# An antibody Fv against a Salasmaviridae double-strand binding protein

How does an antibody grip a surface where positive charges, negative charges and nonpolar groups lie side by side? This site on the double-strand binding protein from Salasmaviridae combines a highly charged helix with neighbouring strands and loops. Covering its nonpolar groups is generally favourable, but any charge taken out of water needs a suitable partner.

Target sequence: MAKKITRTITQSHIVVGELQDNQIIEIGSIVEDVKVDEVKALKIIRKAFPERNVLVLEVKIEEGLYEISQDDFVKYGKKVEAPVEEAKESSEEVVA

Starting Fv: VH: QVQLVQSGAEVKKPGASVKVSCKASGYTFTDQAIHWVRQAPGQGLEWMGWIIPLNGSTNYAQKVQGRVTMTADTSTSTAYMDLRSLRSDDTAVYYCARDYDDGDNEVWGQGTTVTVSS VL: DIVMTQTPLSLSVTPGQPASISCKSSQSVDDGNGISYLYWYLQKPGQPPQLLIYEASNRASGVPDRFSGSGSGTDFTLKISRVEAEDVGIYYCMQDLESPYTFGQGTKVEIK

This is the structural model for those sequences.
Amino acid sequence: MAKKITRTITQSHIVVGELQDNQIIEIGSIVEDVKVDEVKALKIIRKAFPERNVLVLEVKIEEGLYEISQDDFVKYGKKVEAPVEEAKESSEEVVA
Amino acid sequence: QVQLVQSGAEVKKPGASVKVSCKASGYTFTDQAIHWVRQAPGQGLEWMGWIIPLNGSTNYAQKVQGRVTMTADTSTSTAYMDLRSLRSDDTAVYYCARDYDDGDNEVWGQGTTVTVSS
Amino acid sequence: DIVMTQTPLSLSVTPGQPASISCKSSQSVDDGNGISYLYWYLQKPGQPPQLLIYEASNRASGVPDRFSGSGSGTDFTLKISRVEAEDVGIYYCMQDLESPYTFGQGTKVEIK
């Protein structure tokens, strides 16, 4: 029996429209690898299409459960060294 | 200068409705979402929902779902929040706020006091 | 709903001294790309709230650099390196990862 490793992957599919002469024309889509609501989607498309009159037609949240054998995970994965445990609660909090 | 100016204070009886206006100026009204947030006396902030003026899309907090309608009139650059079937616990200051964006700060209206009393 | 819990609820600070406010969420407010949908607001007496920090650690335009935000996941901190009289008010954390957007209960900061 082969061991499996699973992970849920979430994508947001943003369908983009443009207002042209009182008509809404679908002009494309954007896929984000994170969950976004329509407000965040609007910010994303305004940045992607500056100075165009774009709007969000739809945001579809799709979640897929993906699996990979443990052997393949080890074969293609990068082994990460375990962090050294220290009492550093008072250290600098420079987190972005 | 970006500015959101809200309608004046309202006193209502339970069961009535209130419609608060939020007039925007100093930016393109259809570029950004408008949020509605309320604050009961002596309490914290409660998000009620947002509207995207360009297409009228909305999202409402479940607590007020079914009693609230948010609209936008792009010809007057004015957002509206209509809260129906008022109860005494709807007594609050109601704020509209333009969402922040890259390079643009969040902007809040001055607040509208709604008092619901018997 | 994601519950946002702030500590302390009240803070009395001598002018010029540092202040630190904790915000803990009932579940992660991080997206899958390393962005924390965590915001800090200040509401000065008699005023609407104003945004101080967006996405955990970015100062909004015009916010003095004595304000800094940090943290990720479920644990976040707002620090004021030297509290000034104009910093008096109620501080709120907020998440917008998912609807409904939710605020912490607030931390009142006073000068003493």
């Amino acid at each position: 029996m082969a061991k499996k490793i699973t992970r849920t992957i979430t994508q947001s599919h943003i369908v983009v429209g443009e207002l042209q002469d009182n008509q809404i024309i679908e002009i494309g889509s954007i896929v984000e690898d994170v969950k976004v609501d329509e407000v965040k989607a609007l910010k994303i498309i305004r940045k992607a299409f500056p100075e165009r009159n774009v709007l969000v037609l739809e945001v579809k949240i799709e979640e897929g459960l993906y699996e990979i054998s443990q052997d393949d995970f080890v074969k293609y994965g990068k082994k990460v060294e375990a962090p050294v445990e220290e009492a550093k609660e008072s250290s600098e909090e420079v987190v972005a | 200068q970006v500015q959101l100016v809200q309608s004046g204070a309202e006193v209502k009886k339970p069961g009535a409705s209130v419609k608060v206006s939020c007039k925007a100026s100093g930016y393109t009204f259809t570029d950004q979402a408008i949020h509605w947030v309320r604050q009961a006396p002596g309490q914290g902030l409660e998000w009620m929902g947002w509207i995207i003026p360009l297409n009228g899309s909305t999202n409402y907090a479940q607590k007020v779902q079914g009693r609230v309608t948010m609209t936008a009139d792009t010809s007057t650059s004015t957002a509206y929040m209509d809260l129906r079937s008022l109860r005494s616990d709807d007594t609050a200051v109601y704020y509209c706020a333009r969402d922040y964006d890259d390079g643009d700060n969040e902007v809040w209206g001055q607040g509208t006091t709604v008092t619901v009393s018997s | 709903d994601i519950v946002m819990t702030q500590t302390p609820l009240s803070l009395s600070v001598t002018p010029g001294q540092p202040a630190s406010i904790s915000c803990k969420s009932s579940q992660s407010v991080d997206d899958g790309n390393g962005i924390s949908y965590l915001y800090w607001y200040l509401q000065k007496p008699g005023q609407p709230p104003q945004l101080l920090i967006y996405e955990a650690s970015n100062r909004a335009s015009g916010v003095p650099d004595r304000f800094s935000g940090s943290g990720s996941g479920t644990d976040f901190t707002l620090k004021i390196s030297r509290v000034e009289a104009e910093d008096v008010g109620i501080y709120y954390c907020m998440q917008d990862l998912e609807s409904p957007y939710t605020f912490g209960q607030g931390t009142k900061v006073e000068i003493k």

All structures and outcomes here are model predictions, untested by experiment. HC and LC mark the antibody's heavy and light chains, and residues without a prefix belong to the target. Numbering runs sequentially along each chain.

Initially, HC Asp31 and HC Asp99 pair with Arg46 and Lys43, while HC Trp50 lies against Glu38 and Val39. Each variant is built from and compared with the reference, the best design so far.

## HC Asp101Ser and LC Glu98Arg

This variant, modelled with the target, is seemingly no different as a binder. HC Asp101 only grazes Lys43, and neither LC Glu98 nor the new residues make steady contact. The pose shifts: HC Trp50 gains a hydrogen bond to Asp37 while HC Asp31 loses Arg46, perhaps an even trade. The reference stands.

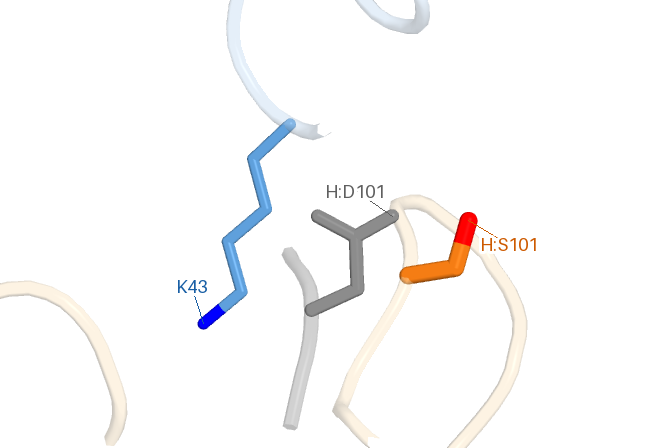
HC Asp101Ser near Lys43, with the old side chain gray, the new one orange and the target blue. These views use one predicted model apiece and draw its polar contacts as dashes; the text follows the consensus of the predictions, so the two can differ.

## HC Tyr100Asp and LC Gly32Ser

These replacements leave predicted affinity about the same and are not kept. LC Ser32 hydrogen-bonds to Glu32, but HC position 100 loses its backbone bond to Lys43. The shifted pose also adds bonds to Asp37 and breaks the Arg46 salt bridge, so gains may cancel losses.

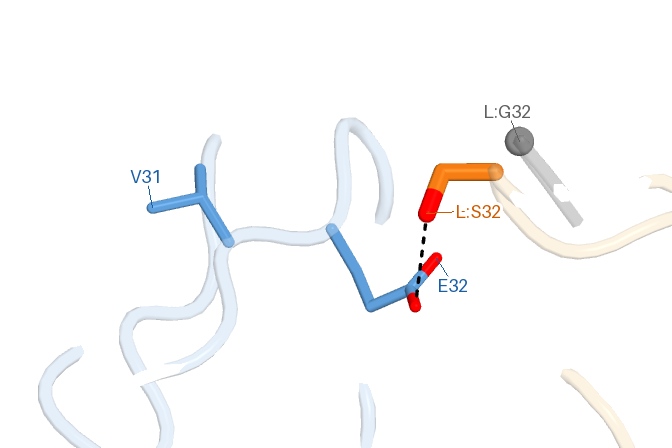
LC Gly32Ser beside Val31 and Glu32, with the old binder superimposed on the new pose.

## HC Asp99Glu

HC Asp99Glu makes predicted binding weaker and is dropped. The CDR-H3 aspartate forms a salt bridge with Lys43, whereas the variant cannot be placed reliably. Since glutamate keeps the charge and adds a methylene, length appears to matter here.

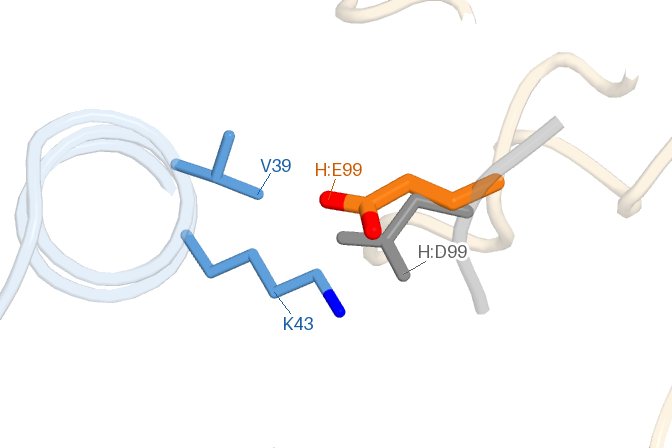
HC Asp99Glu with Val39 and Lys43.

## HC Gln32Phe and LC Asp96Ser

This variant is predicted to bind better and becomes the reference. HC Gln32 has no steady partner, but the phenylalanine rests against Arg46, and aromatic rings generally suit arginine's flat, cationic end. LC Ser96 gives up a salt bridge to Lys40 while keeping the backbone hydrogen bond. Either replacement could supply the gain.

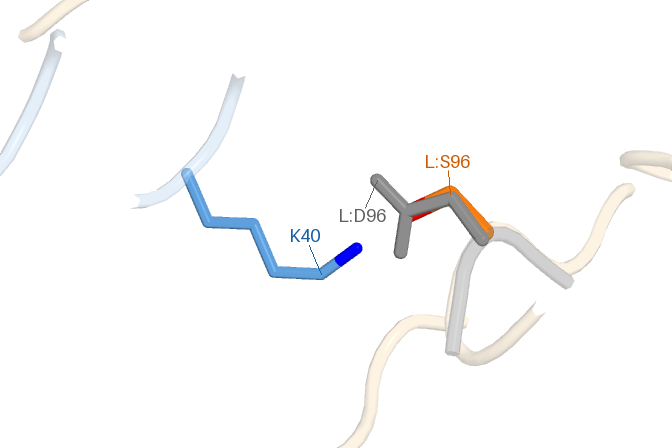
LC Asp96Ser beside Lys40.

## HC Asn55Thr

For HC Asn55Thr, the computed result is a gain in binding over the reference, and it is carried forward. The CDR-H2 asparagine hydrogen-bonds to Glu38 and the Val56 backbone; threonine instead packs against Leu55. Its methyl group may suit this nonpolar strand better than an amide does.

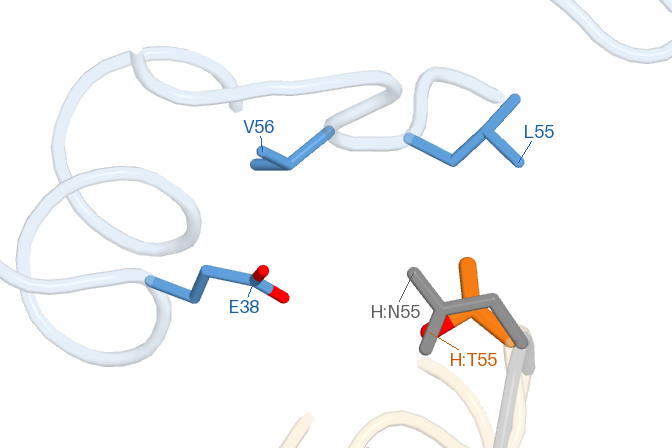
HC Asn55Thr with Glu38, Leu55 and Val56.

## LC Asn33Ile

When LC Asn33Ile is modelled, the complex is about as stable as before. Both side chains reach from CDR-L1 to Val34, so extra hydrophobicity apparently adds little at this target loop. Asparagine stays.

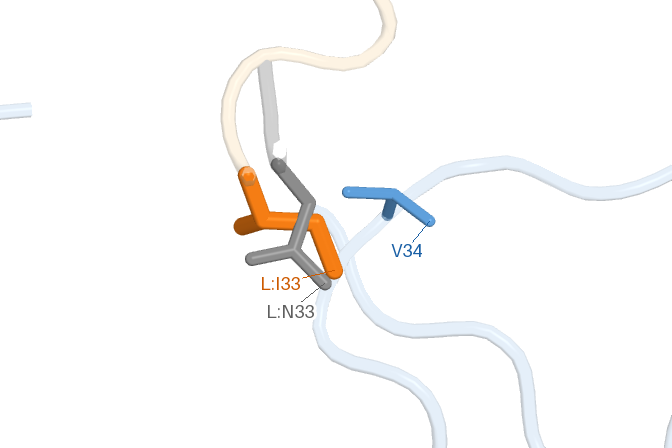
LC Asn33Ile beside Val34.

## LC Asn33Ser

The modelled LC Asn33Ser variant seems to bind much like the reference, which is retained. The shorter serine only brushes Val34. Together with the isoleucine result, this suggests that the contact contributes little.

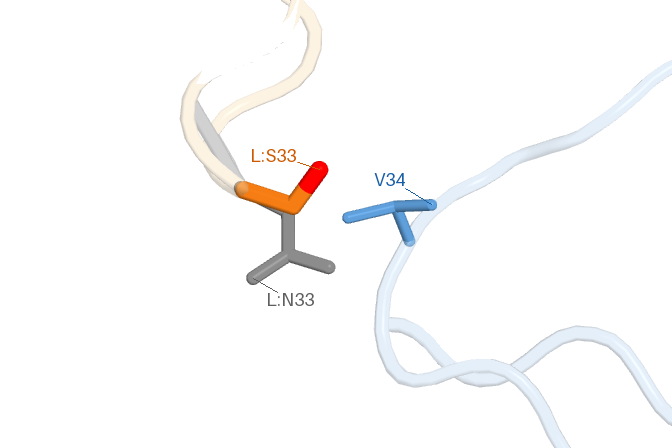
LC Asn33Ser beside Val34.

## HC Ser57Tyr

This replacement has little effect on predicted affinity and is not kept. Serine's hydrogen bond to Glu38 gives way to packing against Glu38 and Leu57, plus a bond to the Leu57 backbone. The new contacts may merely compensate for the old one.

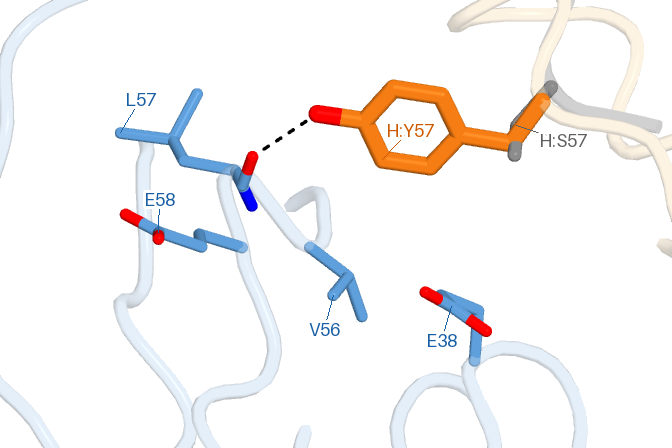
HC Ser57Tyr with Glu38, Val56, Leu57 and Glu58.

## HC Asp102Ile and LC Leu97Val

These replacements make predicted binding no different, and the reference stands. HC position 102 loses its salt bridge to Lys47, and LC position 97 its glancing contact with Lys40. That bridge seems dispensable, perhaps because water solvates the separated charges just as well.

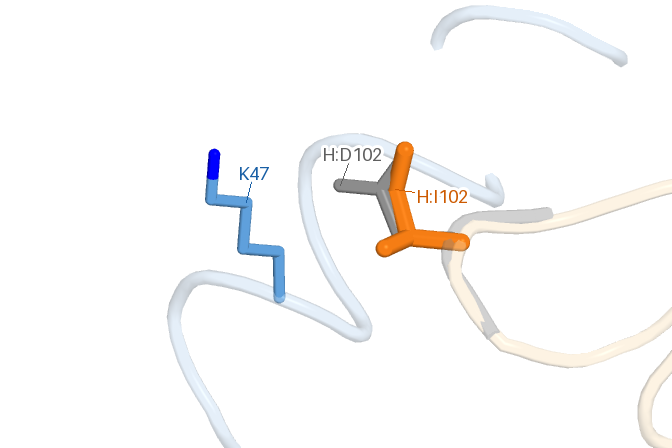
HC Asp102Ile near Lys47.

## HC Ala33Pro and HC Tyr100Asp

This variant is expected to bind worse and is set aside. Proline keeps alanine's contact with Val39 and adds Leu42. HC Asp100 preserves the backbone bond to Lys43, but HC Asp101 no longer packs against that lysine. The earlier tolerance of HC Tyr100Asp casts suspicion on the rigid proline, although neither replacement is tested alone.

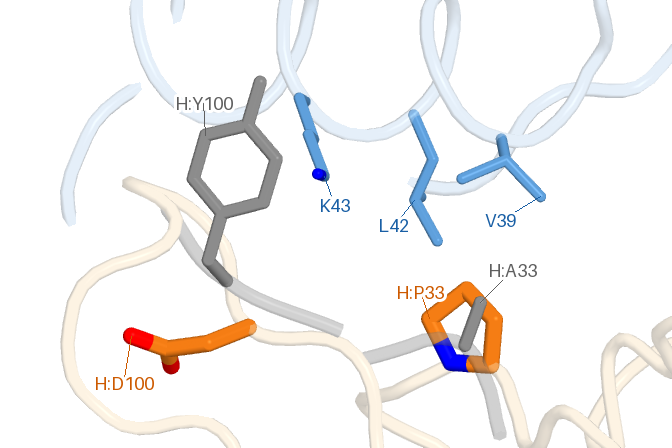
HC Ala33Pro and HC Tyr100Asp with Val39, Leu42 and Lys43.

## HC Asp101Ile and LC Ser96Gln

Here the computed result is a loss of binding relative to the reference, which stays. HC position 101 exchanges contact with Lys43 for Leu42 and Arg46, while LC Gln96 retains the backbone bond to Lys40. Elsewhere, HC Ala33 loses Val39, HC Ile52 loses Glu38 and HC Asp102 loses Lys47. Despite added contacts at Asp37 and Lys40, the helix may sit less snugly.

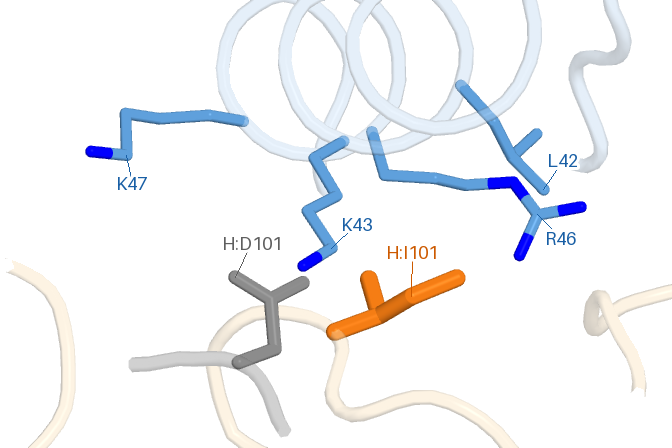
HC Asp101Ile with Leu42, Lys43, Arg46 and Lys47.

## HC Leu54Lys and LC Tyr37Arg

When this pair is modelled, the complex is stabilized, and the variant becomes the reference. HC Lys54 keeps leucine's packing against Leu55 and adds hydrogen bonds to Asn53 and the Val54 backbone, as suits a hydrocarbon stem with a polar tip. LC Arg37 lies against Lys40, as tyrosine does, and LC Tyr101 gains a hydrogen bond to that lysine. Both replacements may contribute.

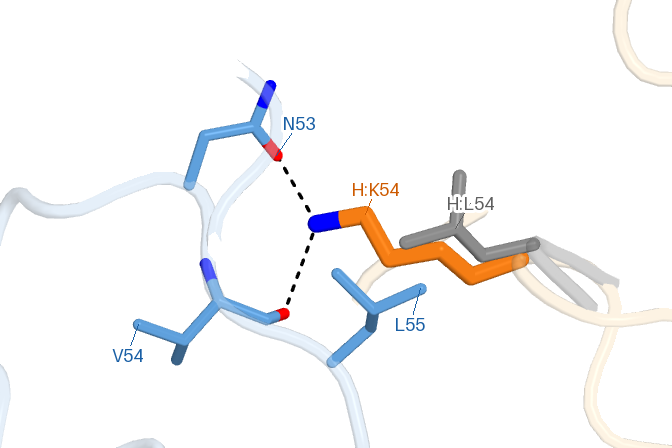
HC Leu54Lys with Asn53, Val54 and Leu55.

## HC Lys54Arg and HC Tyr100Val

Modelled with the target, this variant is seemingly a weaker binder and is dropped. Arginine reproduces lysine's contacts but brings its positive charge close to Arg46. HC Val100 lacks the backbone bond to Lys43, and HC Asp101 loses the salt bridge it makes with Arg46 in the reference. Repulsion, a disturbed CDR-H3 or both could be responsible.

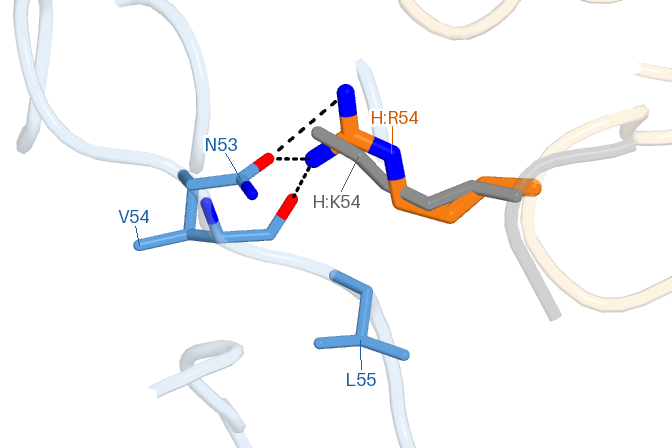
HC Lys54Arg with Asn53, Val54 and Leu55.

## HC Asp31Tyr and HC Thr55Trp

These replacements severely compromise predicted affinity and are not kept. In the reference, HC Asp31 pairs with Arg46 and HC Thr55 touches Leu55. The variant has no dependable modelled arrangement, so lost charge pairing and crowding by tryptophan remain conjectures.

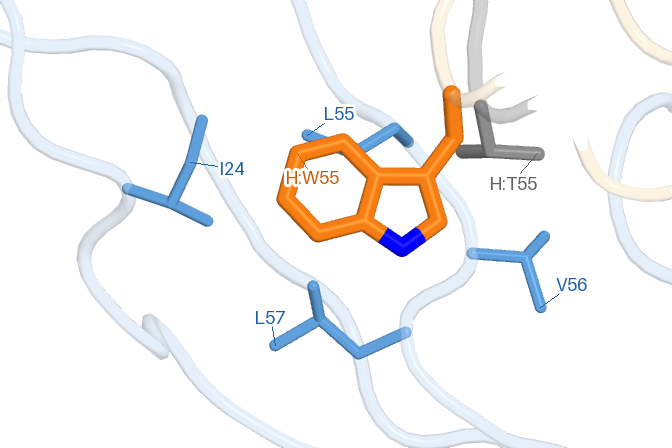
HC Thr55Trp with Ile24, Leu55, Val56 and Leu57.

## HC Trp50Ile and HC Thr55Val

This pair makes predicted binding far weaker, leaving the reference unchanged. The variant's position on the target is uncertain. Removing the broad ring that covers Glu38 and Val39 is a plausible cause, but the nearly size-neutral change beside Leu55 removes a hydroxyl and may also matter.

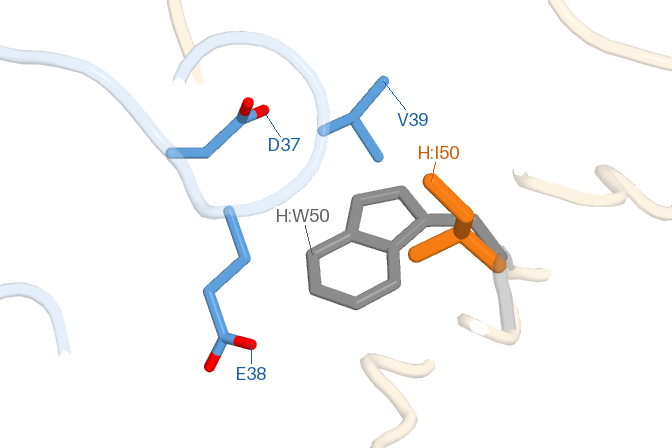
HC Trp50Ile with Asp37, Glu38 and Val39, the variant superimposed on the reference pose.

## The best design and what the target asks for

The best design carries HC Gln32Phe, HC Leu54Lys, HC Asn55Thr, LC Tyr37Arg and LC Asp96Ser. It is predicted to bind far better than the start, with a confidently modelled interface.

Final Fv: VH: QVQLVQSGAEVKKPGASVKVSCKASGYTFTDFAIHWVRQAPGQGLEWMGWIIPKTGSTNYAQKVQGRVTMTADTSTSTAYMDLRSLRSDDTAVYYCARDYDDGDNEVWGQGTTVTVSS VL: DIVMTQTPLSLSVTPGQPASISCKSSQSVDDGNGISRLYWYLQKPGQPPQLLIYEASNRASGVPDRFSGSGSGTDFTLKISRVEAEDVGIYYCMQSLESPYTFGQGTKVEIK

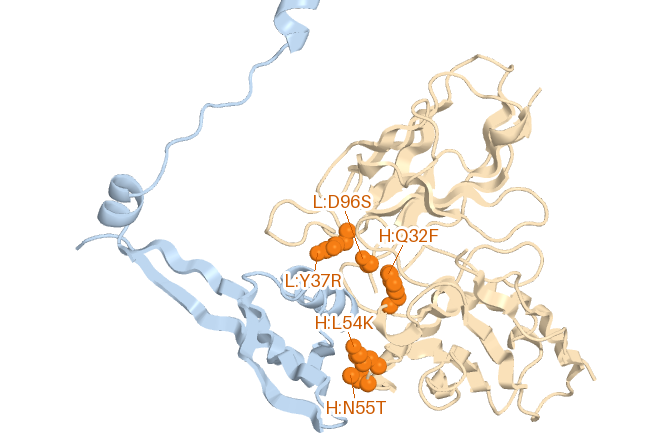
The final complex, with the target pale blue, the binder pale orange and side chains that differ from the start as orange spheres.

Along the helix, the predictions favor aspartates at HC 31, HC 99 and HC 101 facing Lys43 and Arg46, with the broad HC Trp50 and small HC Ala33 against Val39. At the strand, they favor compact HC Thr55 beside HC Lys54, which both packs and donates hydrogen bonds.

Around Lys40, the favored design uses packing from LC Arg37 and hydrogen bonds from LC Tyr101 and the LC Ser96 backbone. HC Phe32 is also retained, though its Arg46 contact is not evident in the final model. Of the retained replacements, only HC Asn55Thr is supported in isolation.

The predictions allow latitude at LC 33, HC 57 and HC 102, and argue against lengthening HC Asp99. With the caution due to paired replacements, they also discourage shrinking HC Trp50, removing the HC Asp31 charge, placing proline at HC 33, adding bulk at HC 55 or HC 101, and bringing positive charge close to Arg46.